Mutating a minibinder against a MazG domain protein

The target was the NTP pyrophosphohydrolase MazG putative catalytic core domain-containing protein from Enhygromyxa salina.

Target sequence: MKEAMNMEEQHKLTELELNSIAYHDGLDRGKLEGKLEGKLEGLAEILFTILELRELPIDAATEARIRACNNPDLLKRWAARATQASETASIFD

Starting minibinder sequence: NSDSKEKVEKARQILIDILEAIKNDKSGSLATLIQTALQVIDILDEDDDEDDEEEDKFFNKIIAILRVLAEIPNGKLTDEAIDELIKILEQ

Computed backbone of the complex, before any changes:
Amino acid sequence: MKEAMNMEEQHKLTELELNSIAYHDGLDRGKLEGKLEGKLEGLAEILFTILELRELPIDAATEARIRACNNPDLLKRWAARATQASETASIFD
Amino acid sequence: NSDSKEKVEKARQILIDILEAIKNDKSGSLATLIQTALQVIDILDEDDDEDDEEEDKFFNKIIAILRVLAEIPNGKLTDEAIDELIKILEQ
């Protein structure tokens, strides 16, 4: 532990700690929303990549449907179907 | 948390094992690798009410692996591609 700080420095740290608490509370809320959004985006990317690897066409409606999906389990289901689908549209059945 | 680290390590080893099997025996396929990656994602998502940065980082590695696969012409897994995928998993 480094040297003890004087009272003025301790006062600044208390202000920084209070600001840090408010900052981290906002980050925790944003992190939860960002984590779900990031997971959805990652699963959609996985699905797009599988369709591309299998040379299945992705029209604009299909892309929009995948990107609008807010259910990670559904995206995982579609991705699993995409590994064996004969047609892009059949992943949604 | 030790449970999350165990899940990530198990997931990592499953993917490395299938990659090494493909490299050494040519017994796996791209579809098998992708289906294994989806199973690993389900392992990471099991019974988890908490955010876990170890699991999130590993999920991002799975995305990176799939992006490397998308760059491979005609989907052929060469030994060099497999070595790169293992390198990503080991980071």

All structures and binding effects described here were computed, and none was measured in an experiment.

The first candidate carried F59Q, in the binder's third helix, and was a far poorer predicted binder than the starting design. The phenylalanine had rested against target residues K39, G42, L43 and I46, whereas the glutamine variant could not be placed reliably on the target. A glycine leaves an open patch on a helix that a flat ring can cover, and a polar amide was probably ill suited to this greasy surface. The starting design remained the running best.

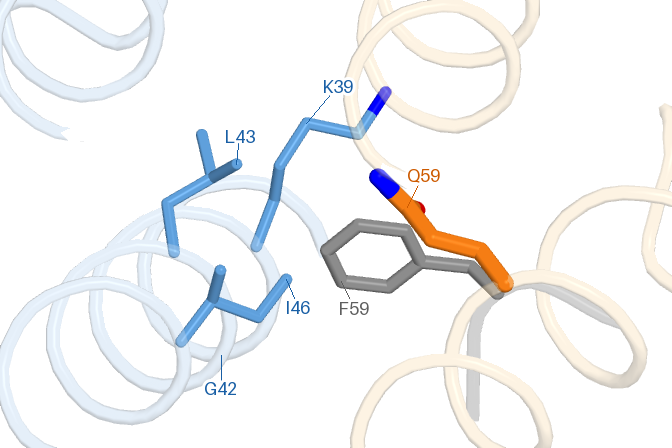
F59Q overlaid on the earlier pose, with the old side chain in gray, the new one in orange and target residues K39, G42, L43 and I46 in blue. The close-ups each come from a single predicted structure, whose polar contacts are dashed; only those that persist from model to model count as bonds in the text.

With L69E, also in the third helix, predicted affinity decreased sharply. The leucine had only grazed target L53, yet the glutamate left no dependable model of the complex. So light a contact hardly explains the loss, although a charge beside a hydrophobic surface, or a disturbance of the binder's own core, could have been costly.

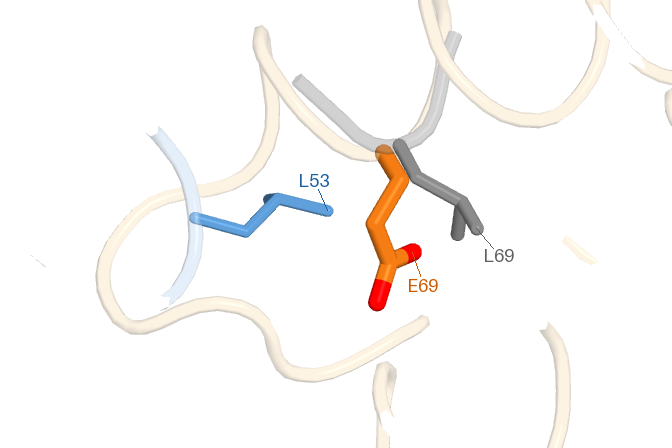
L69E overlaid on the earlier pose, beside target L53.

I41L, in the binder's second helix, was predicted to diminish binding. The isoleucine had lain against target K76, whose long hydrocarbon stem offers a nonpolar surface, and with leucine the binding arrangement became uncertain. The two side chains are isomers that differ in where they branch, so shape seemed to matter here as well as hydrophobicity.

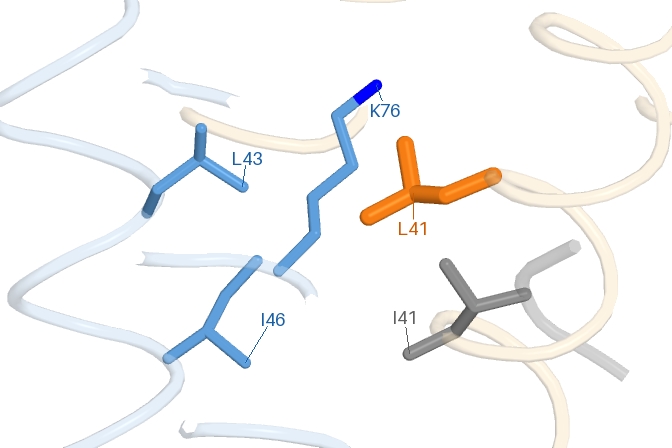
I41L near target L43, I46 and K76.

The second-helix mutation A31Q gave a better predicted binder. Alanine had made no lasting contact with the target, but glutamine reached far enough to form a hydrogen bond with the backbone of target T83. Binder L38 also gained contact with target I50, and binder L69 settled against target L53. The new bond may have anchored this end of the helix and helped its hydrophobic neighbors to seat. This candidate became the running best, and Q31 was carried forward.

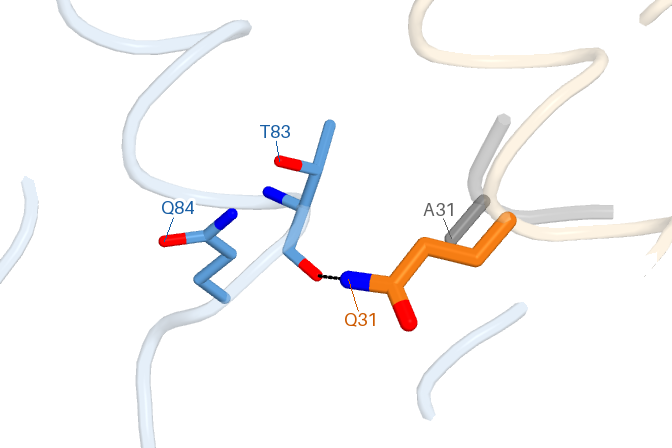
A31Q near target T83 and Q84.

For D48P, in the loop between the binder's second and third helices, the predicted effect was negative. Neither aspartate nor proline held a steady contact with the target, but the binder shifted, bringing its D45 close to the similarly charged target D73. Proline restricts the backbone, so it may have reshaped the loop and affected the interface from a distance. The mutation was dropped.

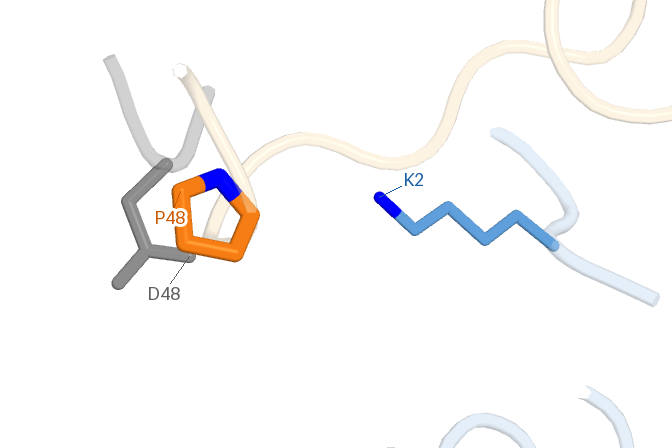
D48P with target K2, the old binder overlaid on the new pose.

Q35N shortened a second-helix side chain by one carbon, and predicted affinity decreased. Glutamine had both hydrogen-bonded to target T83 and nestled against it, while asparagine kept only the bond. Elsewhere, binder L30 gained contact with target L53. These small changes did not clearly account for the result, though asparagine's weaker preference for helices may have contributed.

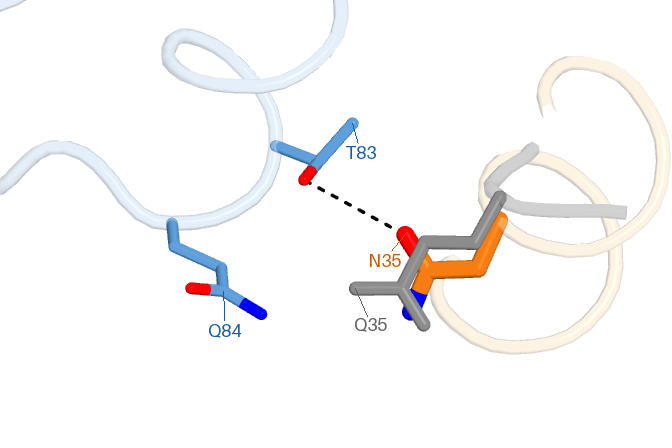
Q35N near target T83 and Q84.

F59Q was then tried on the running best, which now contained Q31, and was again expected to be a much weaker binder. In this background the ring had covered target G42, L43 and I46, and replacing it once more left the complex without a trustworthy pose. The added hydrogen bond at binder position 31 evidently could not compensate.

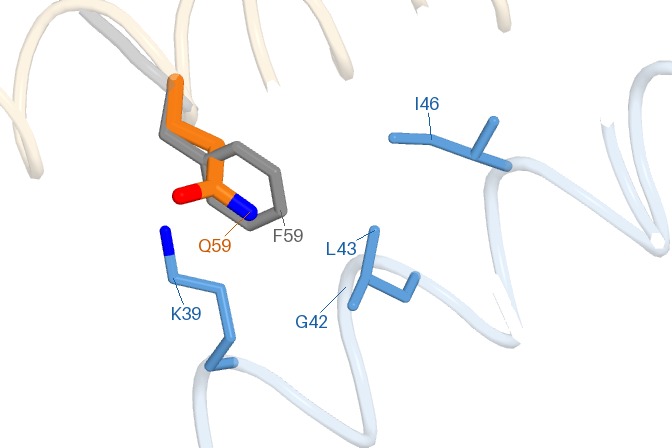
F59Q in the Q31 design, overlaid on the earlier pose beside target K39, G42, L43 and I46.

The predicted effect of F59L was strongly negative. Leucine preserved the hydrophobic character of the position, yet no convincing complex emerged to replace the ring's contacts with target G42, L43 and I46. Polarity alone was therefore unlikely to explain the glutamine results. The patch appeared to need the breadth or flatness of phenylalanine.

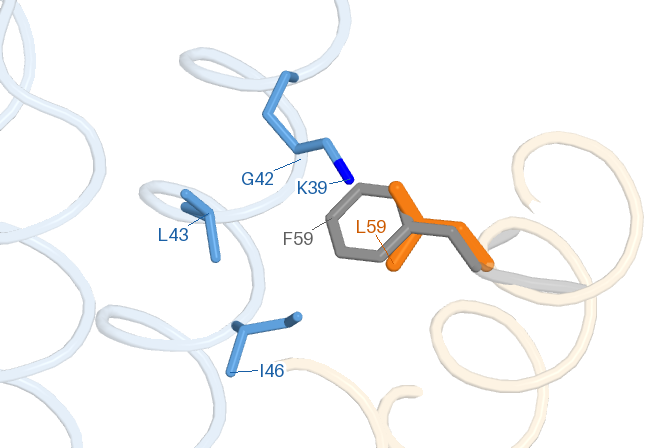
F59L overlaid on the earlier pose, beside target K39, G42, L43 and I46.

L38F, in the middle of the second helix, was predicted to diminish binding greatly. Leucine had fitted among target I50, A79 and A80, and the phenylalanine variant had no well-defined placement. A rigid ring was probably too bulky for this space between target helices. Hydrophobic side chains were thus not interchangeable: the ring favored at binder position 59 was disfavored at 38.

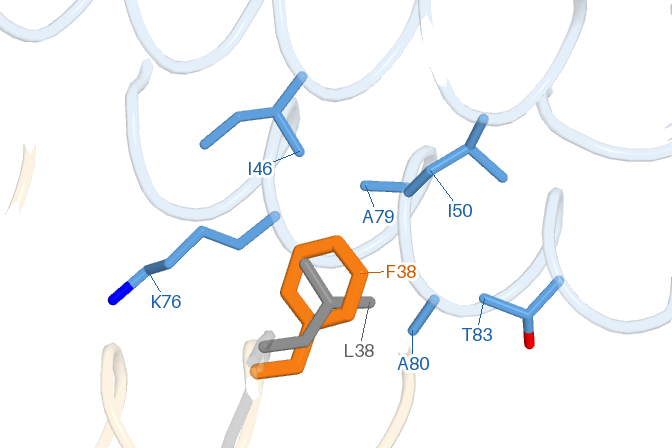
L38F overlaid on the earlier pose, among target I46, I50, K76, A79, A80 and T83.

The Q31S candidate was a poorer predicted binder than the running best. Serine only brushed target T83, where glutamine had bonded to the backbone. The pose moved, and binder L38 lost its contact with target I50. Serine can form hydrogen bonds, but like the original alanine it was presumably too short to bridge this gap.

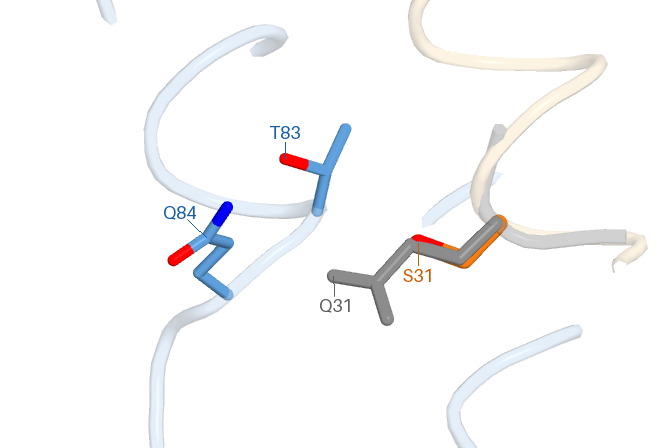
Q31S near target T83 and Q84.

Predicted affinity also decreased with Q31E. Glutamate gave up the bond to the backbone of target T83 and formed a salt bridge with target R54. As the binder shifted, its L30 gained contact with target L53, but its I34, L38 and F59 lost contact with target L53, I50 and G42, respectively. Glutamate has glutamine's reach but lacks its hydrogen-bond donor, and the new charge pair apparently drew the binder into a less snug position. Q31 stayed.

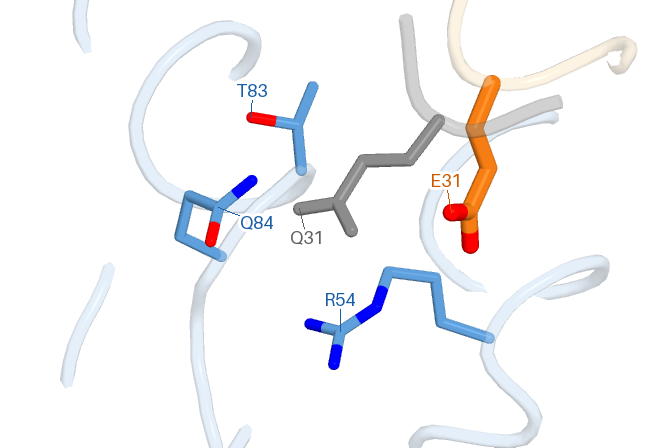
Q31E near target R54, T83 and Q84.

D42F, in the second helix, was expected to be a far weaker binder. The aspartate had formed a salt bridge with target K76, and with phenylalanine the binder's position could no longer be established. The mutation removed a complementary charge and added considerable bulk at once, and either could have been responsible.

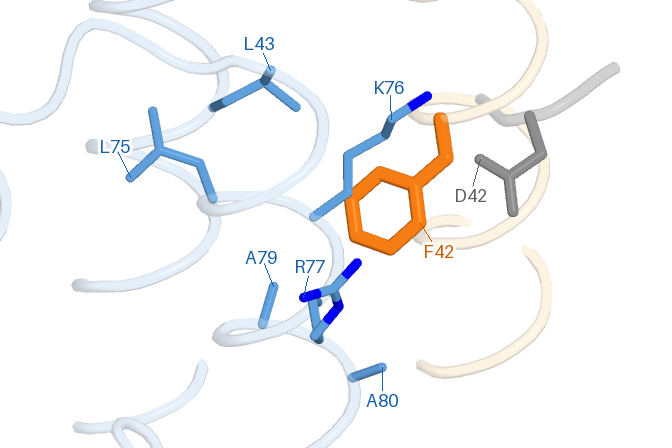
D42F overlaid on the earlier pose, near target L43, L75, K76, R77, A79 and A80.

L38M was predicted to boost binding. Methionine touched the same target residues as leucine had, I50, A79 and A80, so the visible differences lay elsewhere. Binder I34 gained contact with target T83, and binder R67 came to lie against target T49 and hydrogen-bond to it, while binder Q35 lost its bond to target T83. The unbranched, flexible methionine may have adapted to a space that could not take a ring, letting the helices settle. This candidate became the running best, carrying Q31 and M38.

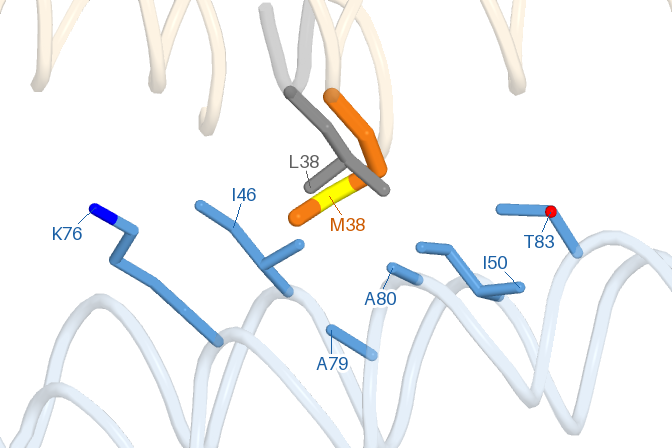
L38M among target I46, I50, K76, A79, A80 and T83.

With I34L, one helical turn away, predicted affinity increased. Leucine kept the isoleucine's contacts with target I50, L53 and T83 and also reached target R54. Around it, binder L30 met target L53, binder Q35 met target Q84, and binder M38 met target K76. Moving the branch farther from the backbone probably improved the fit along the whole helix, although the same swap had been unfavorable at binder position 41. L34 joined Q31 and M38 in the new running best.

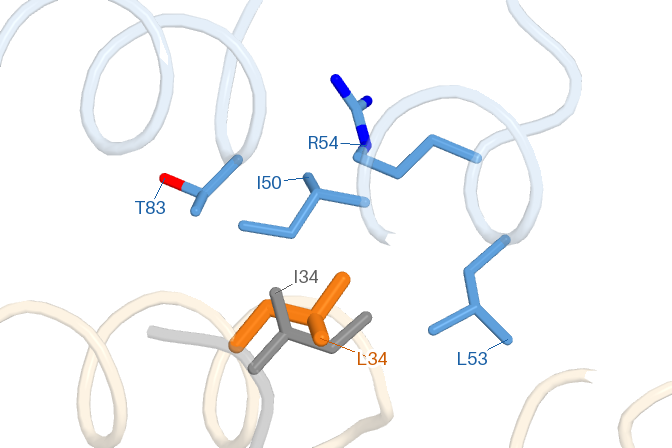
I34L among target I50, L53, R54 and T83.

D45A, toward the end of the second helix, gave a poorer predicted binder. Aspartate had formed salt bridges with target K39 and K76, whereas alanine made only a glancing contact with the latter. The decrease most likely reflected the loss of a negative charge well placed between these lysines, and D45 was retained.

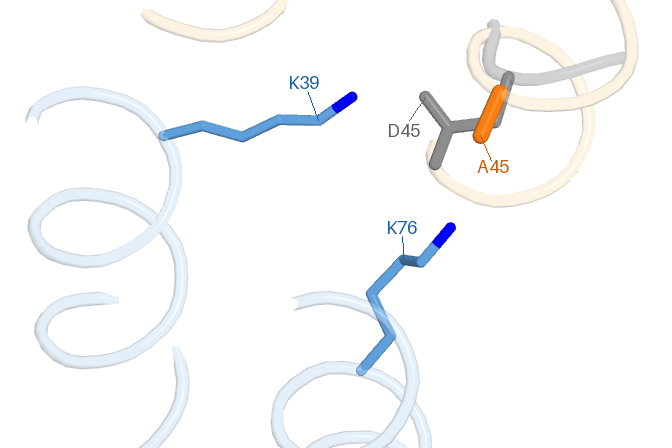
D45A near target K39 and K76.

The predicted effect of I41D was large and negative. The isoleucine's contact with target K76 gave way to a complex that could not be modelled with confidence. An acid near a lysine might seem attractive, but isoleucine had supplied nonpolar packing, and binder D42 and D45 already paired with that charge. Together with the milder loss for leucine, this suggested a need for both hydrophobicity and a particular shape.

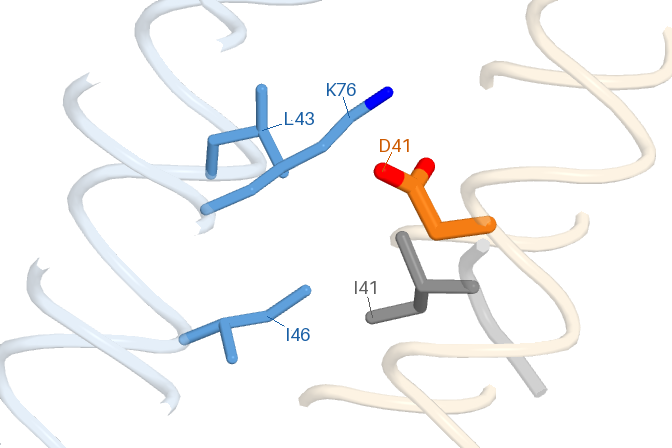
I41D near target L43, I46 and K76.

Q35T left predicted affinity essentially unchanged. In the running best, the glutamine had leaned on target T83 and Q84, and threonine exchanged that packing for a hydrogen bond to target T83. Asparagine had made such a bond too and had fared worse in an earlier background, so neither the bond nor side-chain length alone explained this position. The running best kept Q35.

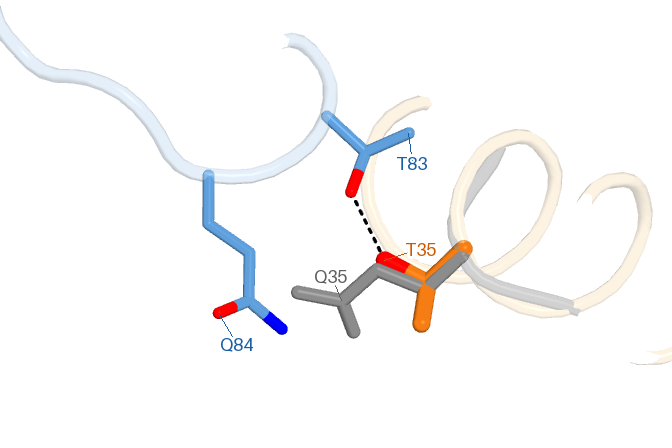
Q35T near target T83 and Q84.

F59G was expected to be a much weaker binder. Removing the side chain took away the cover for target G42, L43 and I46, and no reliable pose remained. Glycine also tends to destabilize helices, but the losses with glutamine and leucine pointed to the missing ring as the common cause.

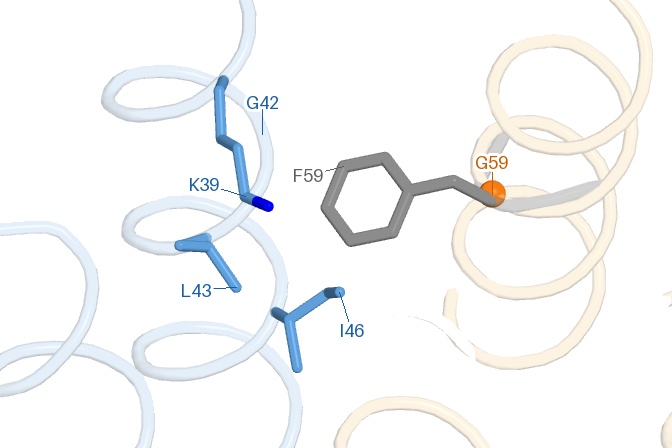
F59G overlaid on the earlier pose, beside target K39, G42, L43 and I46.

The best design overall combined A31Q, I34L and L38M, all in the second helix. It was a far better predicted binder than the starting design, and its interface was modelled with confidence.

Final minibinder sequence: NSDSKEKVEKARQILIDILEAIKNDKSGSLQTLLQTAMQVIDILDEDDDEDDEEEDKFFNKIIAILRVLAEIPNGKLTDEAIDELIKILEQ

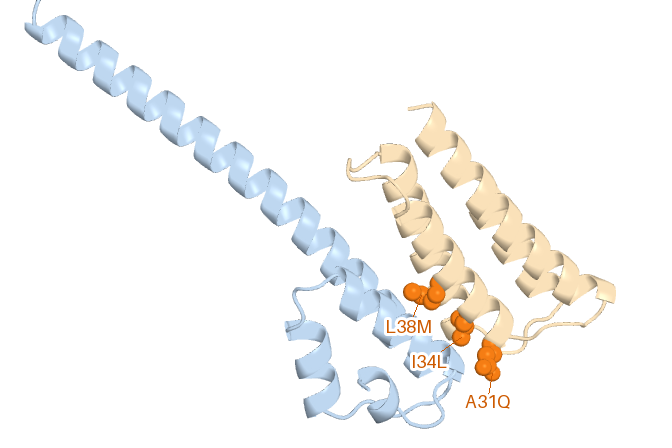
The final complex, with the target in pale blue, the binder in pale orange and the side chains that differ from the start as orange spheres.

The predictions favored a binder that covered the target's helical hydrophobic surface with closely fitted side chains. Phenylalanine at binder position 59 suited target G42, L43 and I46, and every replacement tried was very costly. Flexible methionine at binder position 38 suited target I50, A79 and A80, leucine at 34 suited target I50, L53, R54 and T83, and isoleucine at 41 suited target K76. Binder L69, against target L53, was better left nonpolar. Binder L30, I63, L66 and A70 extended this packing but were never varied.

Around that surface, the predictions favored a long, neutral glutamine at binder position 31 to reach the backbone of target T83, and aspartates at 42 and 45 to pair with target K76 and, for the latter, K39. Binder position 35 accepted glutamine or threonine. Binder D51 paired with target K35, and binder R67 engaged target T49 and E52, though neither was tested by mutation. The binder changes to avoid were loss of the ring at 59, a ring at 38 or 42, leucine at 41, an acid at 31, 41 or 69, a short side chain at 31, asparagine at 35, loss of the charge at 45 and proline at loop position 48.